# Designing a nanobody against a putative Se/S carrier protein

The target is the putative Se/S carrier protein-like domain-containing protein.

Target sequence: MKYLATFYTHFDATKYHKYIRKKGAMASLKPMPRKLSSSCGSCVVFTMAGELPLEELLTADVERLYQVDGDDYLLLGENE

Starting nanobody, numbered sequentially along the chain: EVQLVESGGGLVQAGGSLRLSCVASGITLGNGLLAWYRQPPGNERDWVATIQSGKPKYADSVKGRFTVSRDNAKNTLYLQMNSLEPEDTATYYCWDNRYNIWGQGTLVTVSS

Every structure and binding outcome here is a prediction from modeled complexes of target and binder, not a measurement.

## 1. L33->I + T50->D + W95->T + N100->Q

This design is far inferior to the start by the score, so the start remains the incumbent, the best design so far. Originally, binder L33 in CDR1 lies against target L54, T50 in CDR2 hydrogen-bonds to the backbone of target L76, and W95 in CDR3 covers target Q67, L74 and L76. The variant cannot be placed reliably. Adding charge and removing a large ring beside these leucines are both plausible causes.

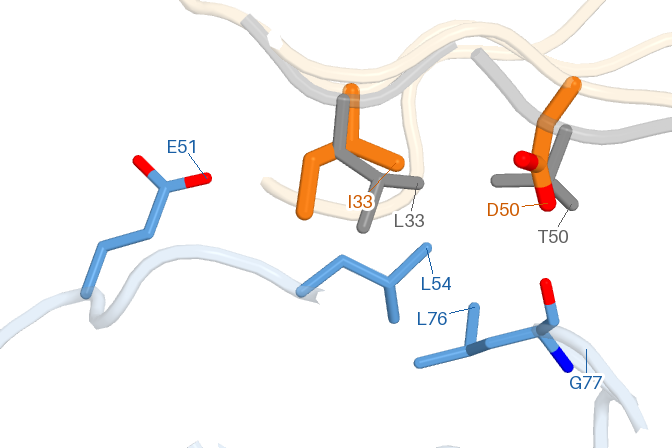
L33->I + T50->D laid onto the earlier pose, with old side chains gray, new ones orange and target E51, L54, L76 and G77 blue. These views use one predicted model apiece and draw its polar contacts as dashes; only those that persist from model to model count as bonds in the text.

## 2. N97->Q

The substitution is predicted to be strongly advantageous and gives a new incumbent. Asparagine at this CDR3 position hydrogen-bonds to target Q67. Glutamine still bonds to that residue, and also hydrogen-bonds to target Y3 and rests against target M1. Its extra methylene probably lets the same amide group reach farther across the target's strands.

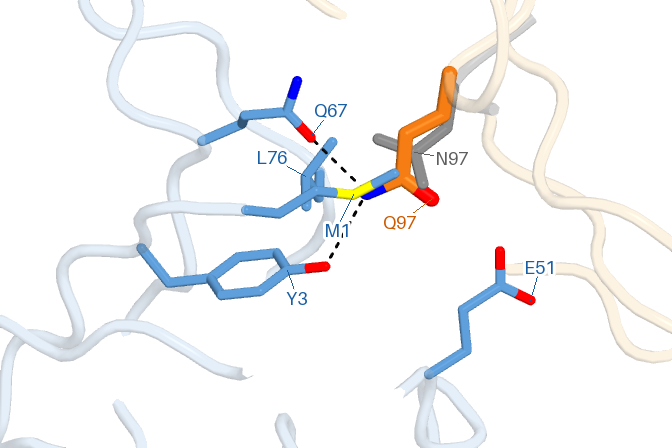
N97->Q with target M1, Y3, E51, Q67 and L76.

## 3. R98->K + N100->G

The pair is predicted to be tolerated, without gain, and is not kept. In CDR3, the salt bridge from R98 to target E51 gives way to a lysine that just brushes target M1, and glycine drops a faint contact with target D69. Binder L33 gains contact with target L76. Either the lost interactions matter little or the changes offset each other.

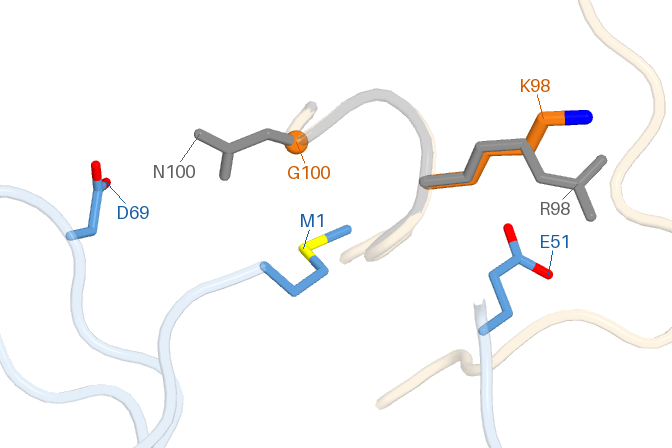
R98->K + N100->G with target M1, E51 and D69.

## 4. W95->F + Q97->T + R98->K + N100->Q

By the score, this combination is far inferior to the incumbent. Binder F95 retains target L74 but loses Q67 and L76. Binder T97 holds target Q67 only through a backbone hydrogen bond, giving up M1 and Y3. The salt bridge to target E51 also goes, while binder Q100 settles against target Q67. Shorter reach at 95 and 97 is a likely cause, though neither is isolated.

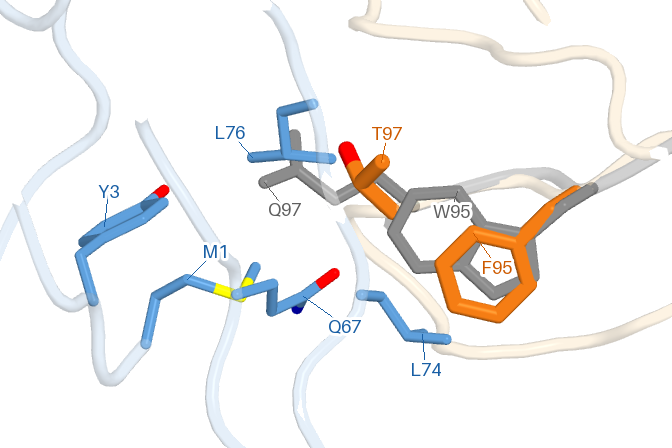
Q97->T + W95->F with target M1, Y3, Q67, L74 and L76.

## 5. L34->T + P56->I + Q97->R + N100->S

Together these are predicted to be severely damaging. The contacts do not explain why. Binder R97 still engages target M1, Y3 and Q67 and adds a hydrogen bond to the backbone of target L52, while binder positions 34, 56 and 100 have little or no contact before or after. A richer set of contacts need not mean a better design.

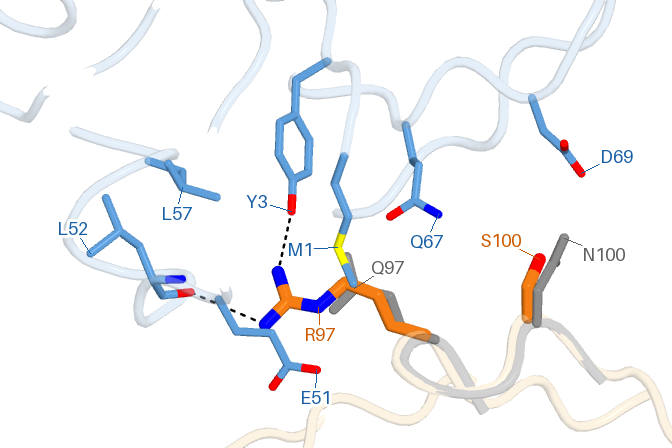
Q97->R + N100->S with target M1, Y3, L52, Q67 and D69.

## 6. T50->Y + K55->N + K57->N + W95->F

The result is greatly inferior by the score. In the incumbent's CDR2, K55 forms a salt bridge with target E55, and K57 lies along target L58 while hydrogen-bonding to target N79. The variant shortens both lysines, shrinks the ring at 95 and puts a bulky tyrosine where threonine meets the target backbone. No dependable binding mode emerges, and any of these changes could contribute.

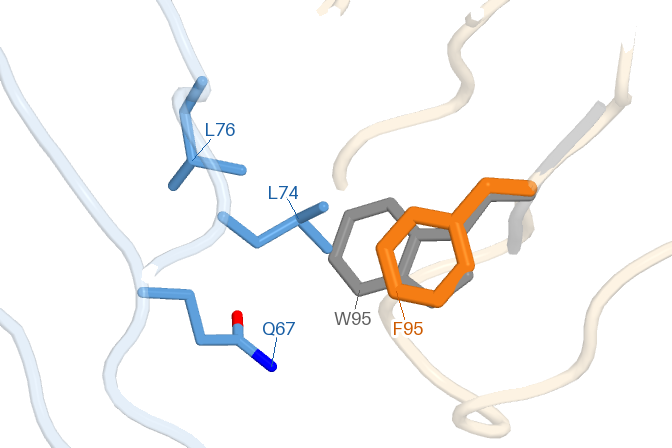
W95->F laid onto the earlier pose, with target Q67, L74 and L76.

## 7. L33->V + T50->W + K57->H + W95->H

This set is predicted to be highly damaging. The original residues touch target L54, L58, L74 and L76, but the variant's placement is too uncertain to assign new contacts. Valine and histidine offer less hydrophobic surface at binder positions 33 and 95, and tryptophan at 50 may crowd the strand carrying target L76.

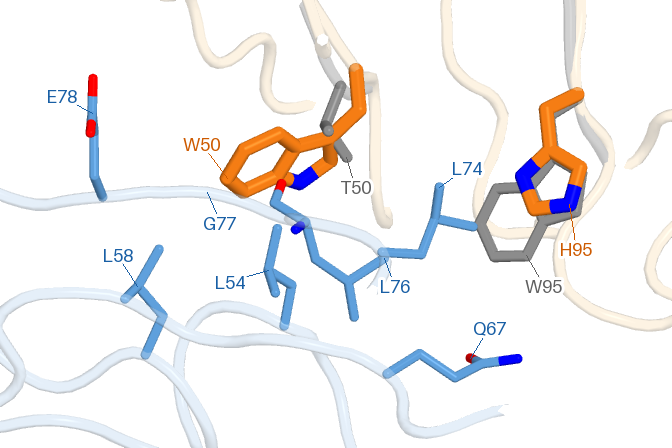
T50->W + W95->H laid onto the earlier pose, with target L54, L58, Q67, L74 and L76.

## 8. L33->I + Y58->R

Superior by the score, this design becomes the incumbent. Binder I33 meets target L54 as leucine did. In CDR2, Y58 had no lasting contact, whereas R58 grazes target E78 and may supply favorable charge where binder D60 approaches that same acidic residue. Binder Q52 shifts its packing from target P53 to L54, and binder K55 loses its salt bridge. Neither substitution can be credited alone.

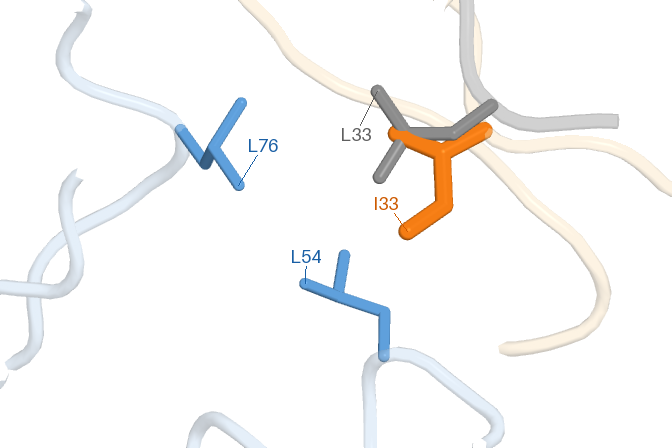
L33->I with target L54 and L76.

## 9. G54->S + K55->F + P56->I + N100->S

The combination is predicted to be advantageous, and all four substitutions are carried forward. Binder K55 had no steady partner left, but F55 lies across target L54, E55 and L58. Binder S54, I56 and S100 make no persistent contact. An aromatic ring covering leucines in and beside a target helix is an appealing explanation, although this design does not isolate it.

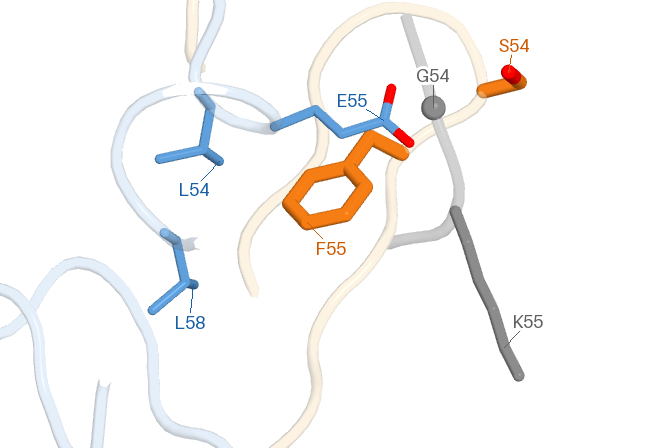
K55->F + G54->S with target L54, E55 and L58.

## 10. R98->K

Lysine is predicted to be tolerated, and the incumbent stands. The salt bridge from binder R98 to target E51 dwindles to a glancing contact. Either the bridge contributes little or a nearby positive charge is enough.

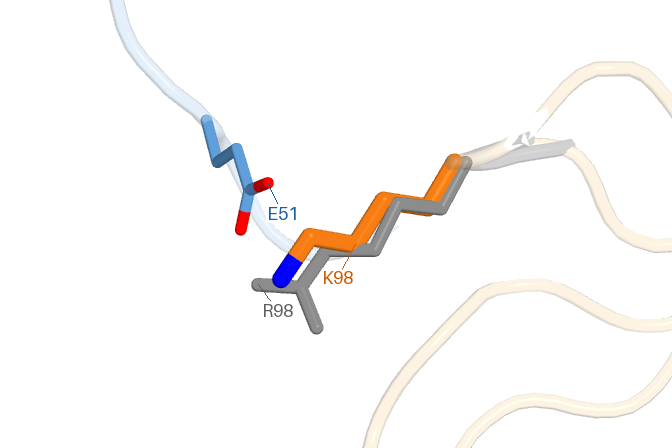
R98->K with target E51.

## 11. R98->E

The charge reversal is about level with the incumbent by the score and is not adopted. Binder E98 has no stable contact in place of the bridge to target E51, and binder F55 slips off target L58. Since even a negative charge is accepted, the salt bridge appears dispensable, perhaps because water competes well for both partners.

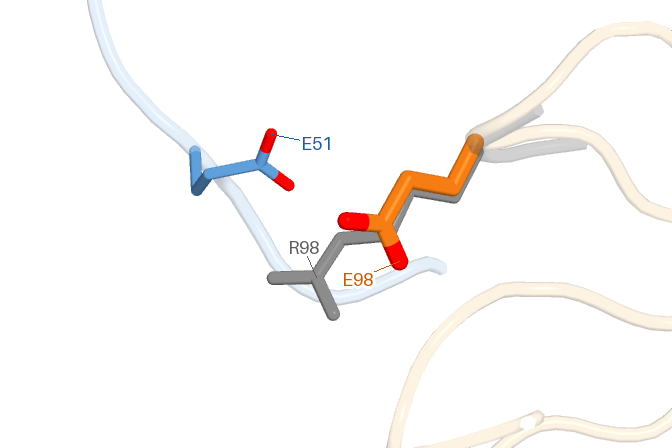
R98->E with target E51.

## 12. T50->R + F55->W

These two substitutions are predicted to be very damaging. In the incumbent, T50 touches target L54 as well as bonding to the backbone of target L76, and F55 covers the helical patch. With both enlarged, the nanobody has no trustworthy position on the target. A long, charged arginine may not fit the threonine's space, but tryptophan's share of the loss is unknown.

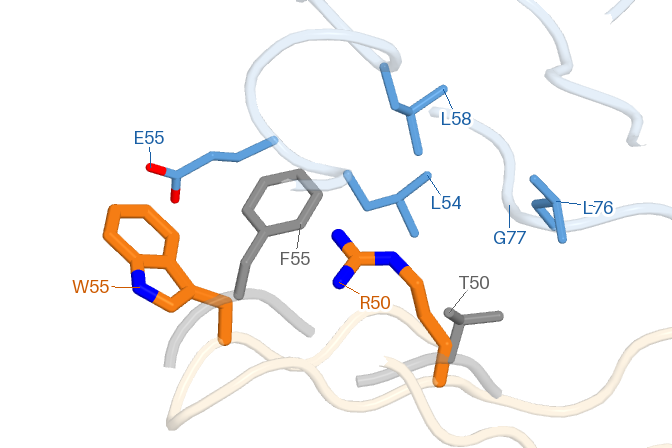
T50->R + F55->W with target L54, E55, L58, L76 and G77.

## 13. I33->L

Restoring leucine leaves the score essentially unchanged, so I33 stays. Both isomers contact target L54. The reversion loses the packing of binder Q52 against target L54 and of binder F55 against target L58, along with the bridge to target E51, at no evident cost. This hints that R58 mattered more in design 8, although the surrounding sequence has since changed.

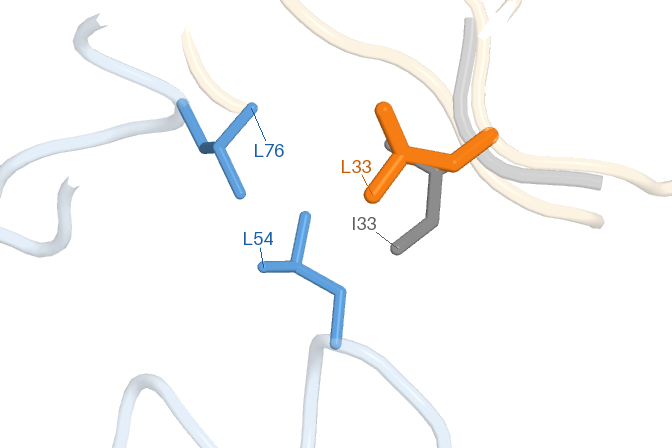
I33->L with target L54 and L76.

## 14. F55->Q

Glutamine is far inferior by the score. It touches target E55 and hydrogen-bonds to its backbone, but abandons the ring's contacts with target L54 and L58. As a single substitution, it shows that binder position 55 matters, and it suggests that a new hydrogen bond cannot replace hydrophobic cover of these leucines.

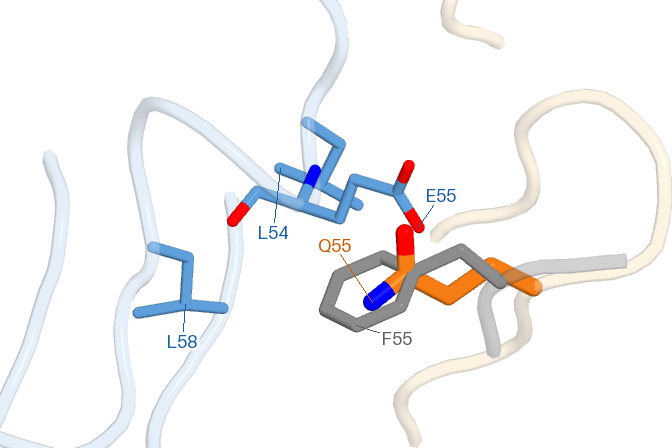
F55->Q with target L54, E55 and L58.

## 15. F55->K + Q97->R

The prediction for this pair is severely damaging. It removes both the ring over target L54 and L58 and the amide that bonds to target Y3 and Q67, and no convincing complex results. Lysine at binder position 55 was compatible with earlier incumbents, whereas both designs containing R97 fare badly. That casts suspicion on arginine without isolating it.

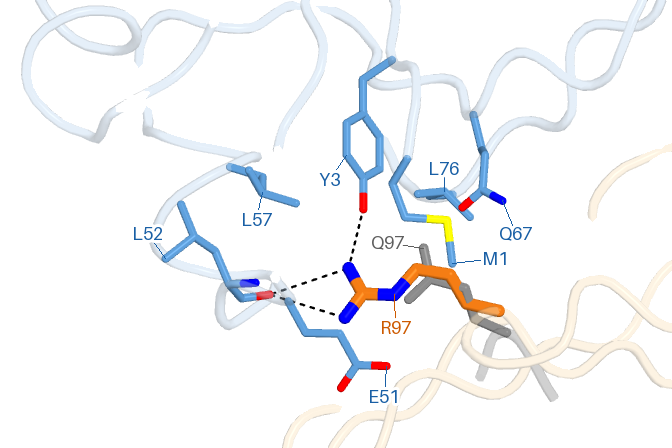
Q97->R with target M1, Y3, E51, L52 and Q67.

## 16. Q97->N

Returning to asparagine is inferior by the score. Binder N97 hydrogen-bonds to target Q67, including through its own backbone, but no longer reaches target M1 or Y3. Binder T50 also loses target L54, and binder R98 its salt bridge. The effect is smaller than in design 2, yet both comparisons favor the longer amide.

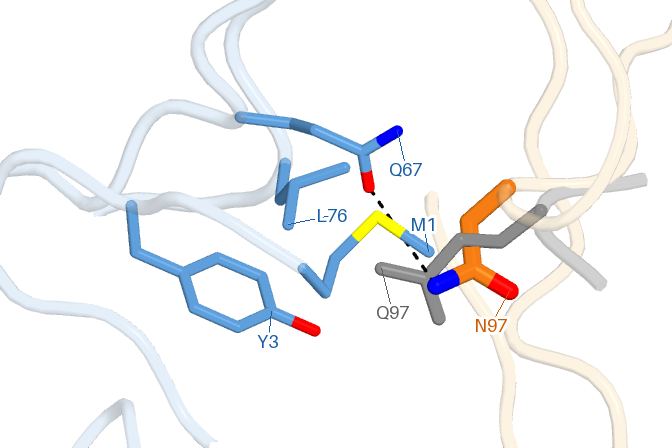
Q97->N with target M1, Y3, Q67 and L76.

## 17. W95->V

On its own, valine is predicted to be strongly damaging. Tryptophan spans target Q67, L74 and L76, while valine holds none of them. Other binder residues shift too: W47 loses its bond to the backbone of target L76, T50 leaves target L54, and Q97 trades target M1 for L76. Hydrophobic character alone seems insufficient, and the broad ring may also help seat its neighbors.

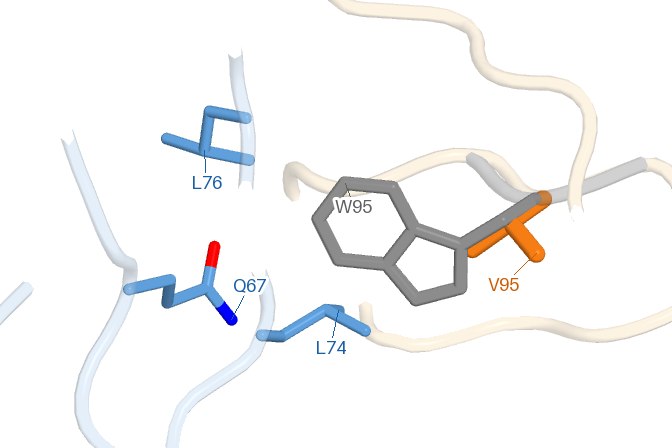
W95->V with target Q67, L74 and L76.

## 18. T50->F

By the score, phenylalanine here is greatly inferior. Binder T50 fits against target L54 and bonds to the backbone of target L76, whereas the variant cannot be positioned with confidence. Aspartate, tyrosine, tryptophan and arginine at this site accompanied the same outcome, and here one substitution suffices. The position probably needs a small, neutral side chain that can hydrogen-bond.

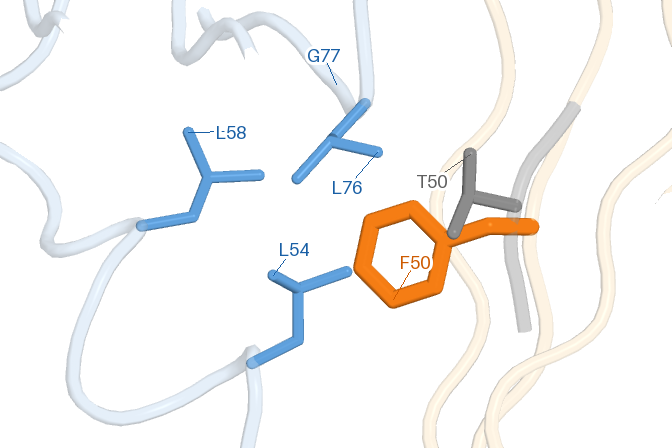
T50->F with target L54, L58, L76 and G77.

## 19. F55->I

Isoleucine is predicted to be damaging, and the incumbent is retained. Binder I55 only skims target L54 and E55 and misses L58, while binder T50 loses contact with target L54. The penalty is milder than with glutamine, suggesting that a nonpolar side chain helps but that the ring's reach and flat face suit this patch better.

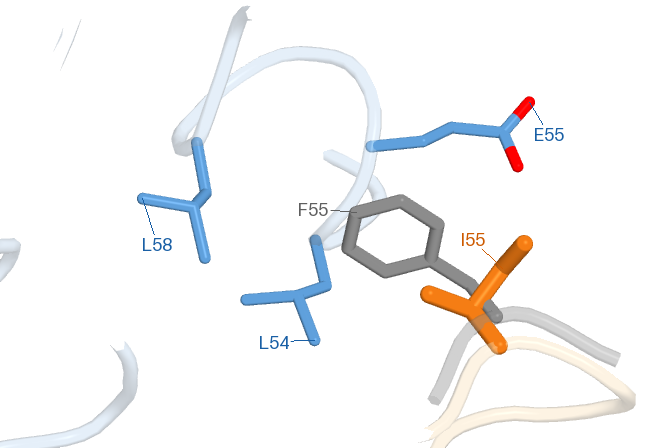
F55->I with target L54, E55 and L58.

## The best design and what the target wants

Design 9 is the overall best, far superior to the start by the score and with a confidently predicted interface. It carries L33->I + G54->S + K55->F + P56->I + Y58->R + N97->Q + N100->S.

Final sequence: EVQLVESGGGLVQAGGSLRLSCVASGITLGNGILAWYRQPPGNERDWVATIQSSFIKRADSVKGRFTVSRDNAKNTLYLQMNSLEPEDTATYYCWDQRYSIWGQGTLVTVSS

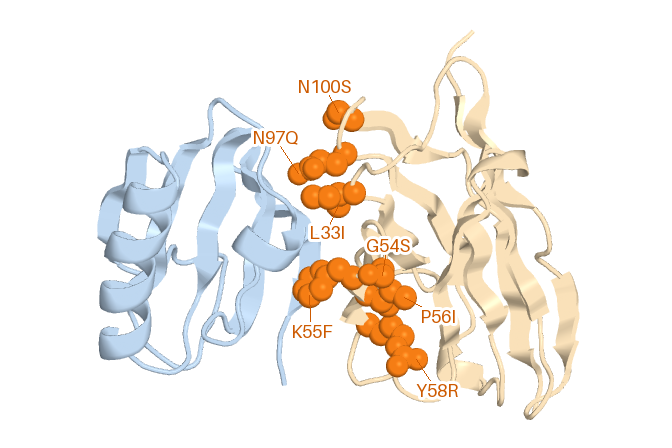
The final complex, with the target pale blue, the binder pale orange and side chains that differ from the start as orange spheres.

The predictions favor a binder that covers two groups of target leucines with aromatic rings: W95 over L74 and L76 on the strand, and F55 over L54 and L58 by the helix. They also favor polar side chains of matching length, with a small hydroxyl-bearing T50 at the backbone of target L76 and the long amide of Q97 reaching target M1, Y3 and Q67.

Binder framework residues Y37, W47 and W102 line the target strand from L74 to E78, while binder Q52 and K57 hydrogen-bond to target L54 and N79, respectively, though none of these five is varied alone. On the binder, position 33 accepts leucine or isoleucine, and position 98 accepts either charge. Its S54, I56, R58 and S100 come from improved designs but have no individually established benefit.

The predictions argue against bulk, and probably charge, at binder position 50, a small side chain at 95, a shorter one at 97, and a polar or aliphatic replacement for the ring at 55.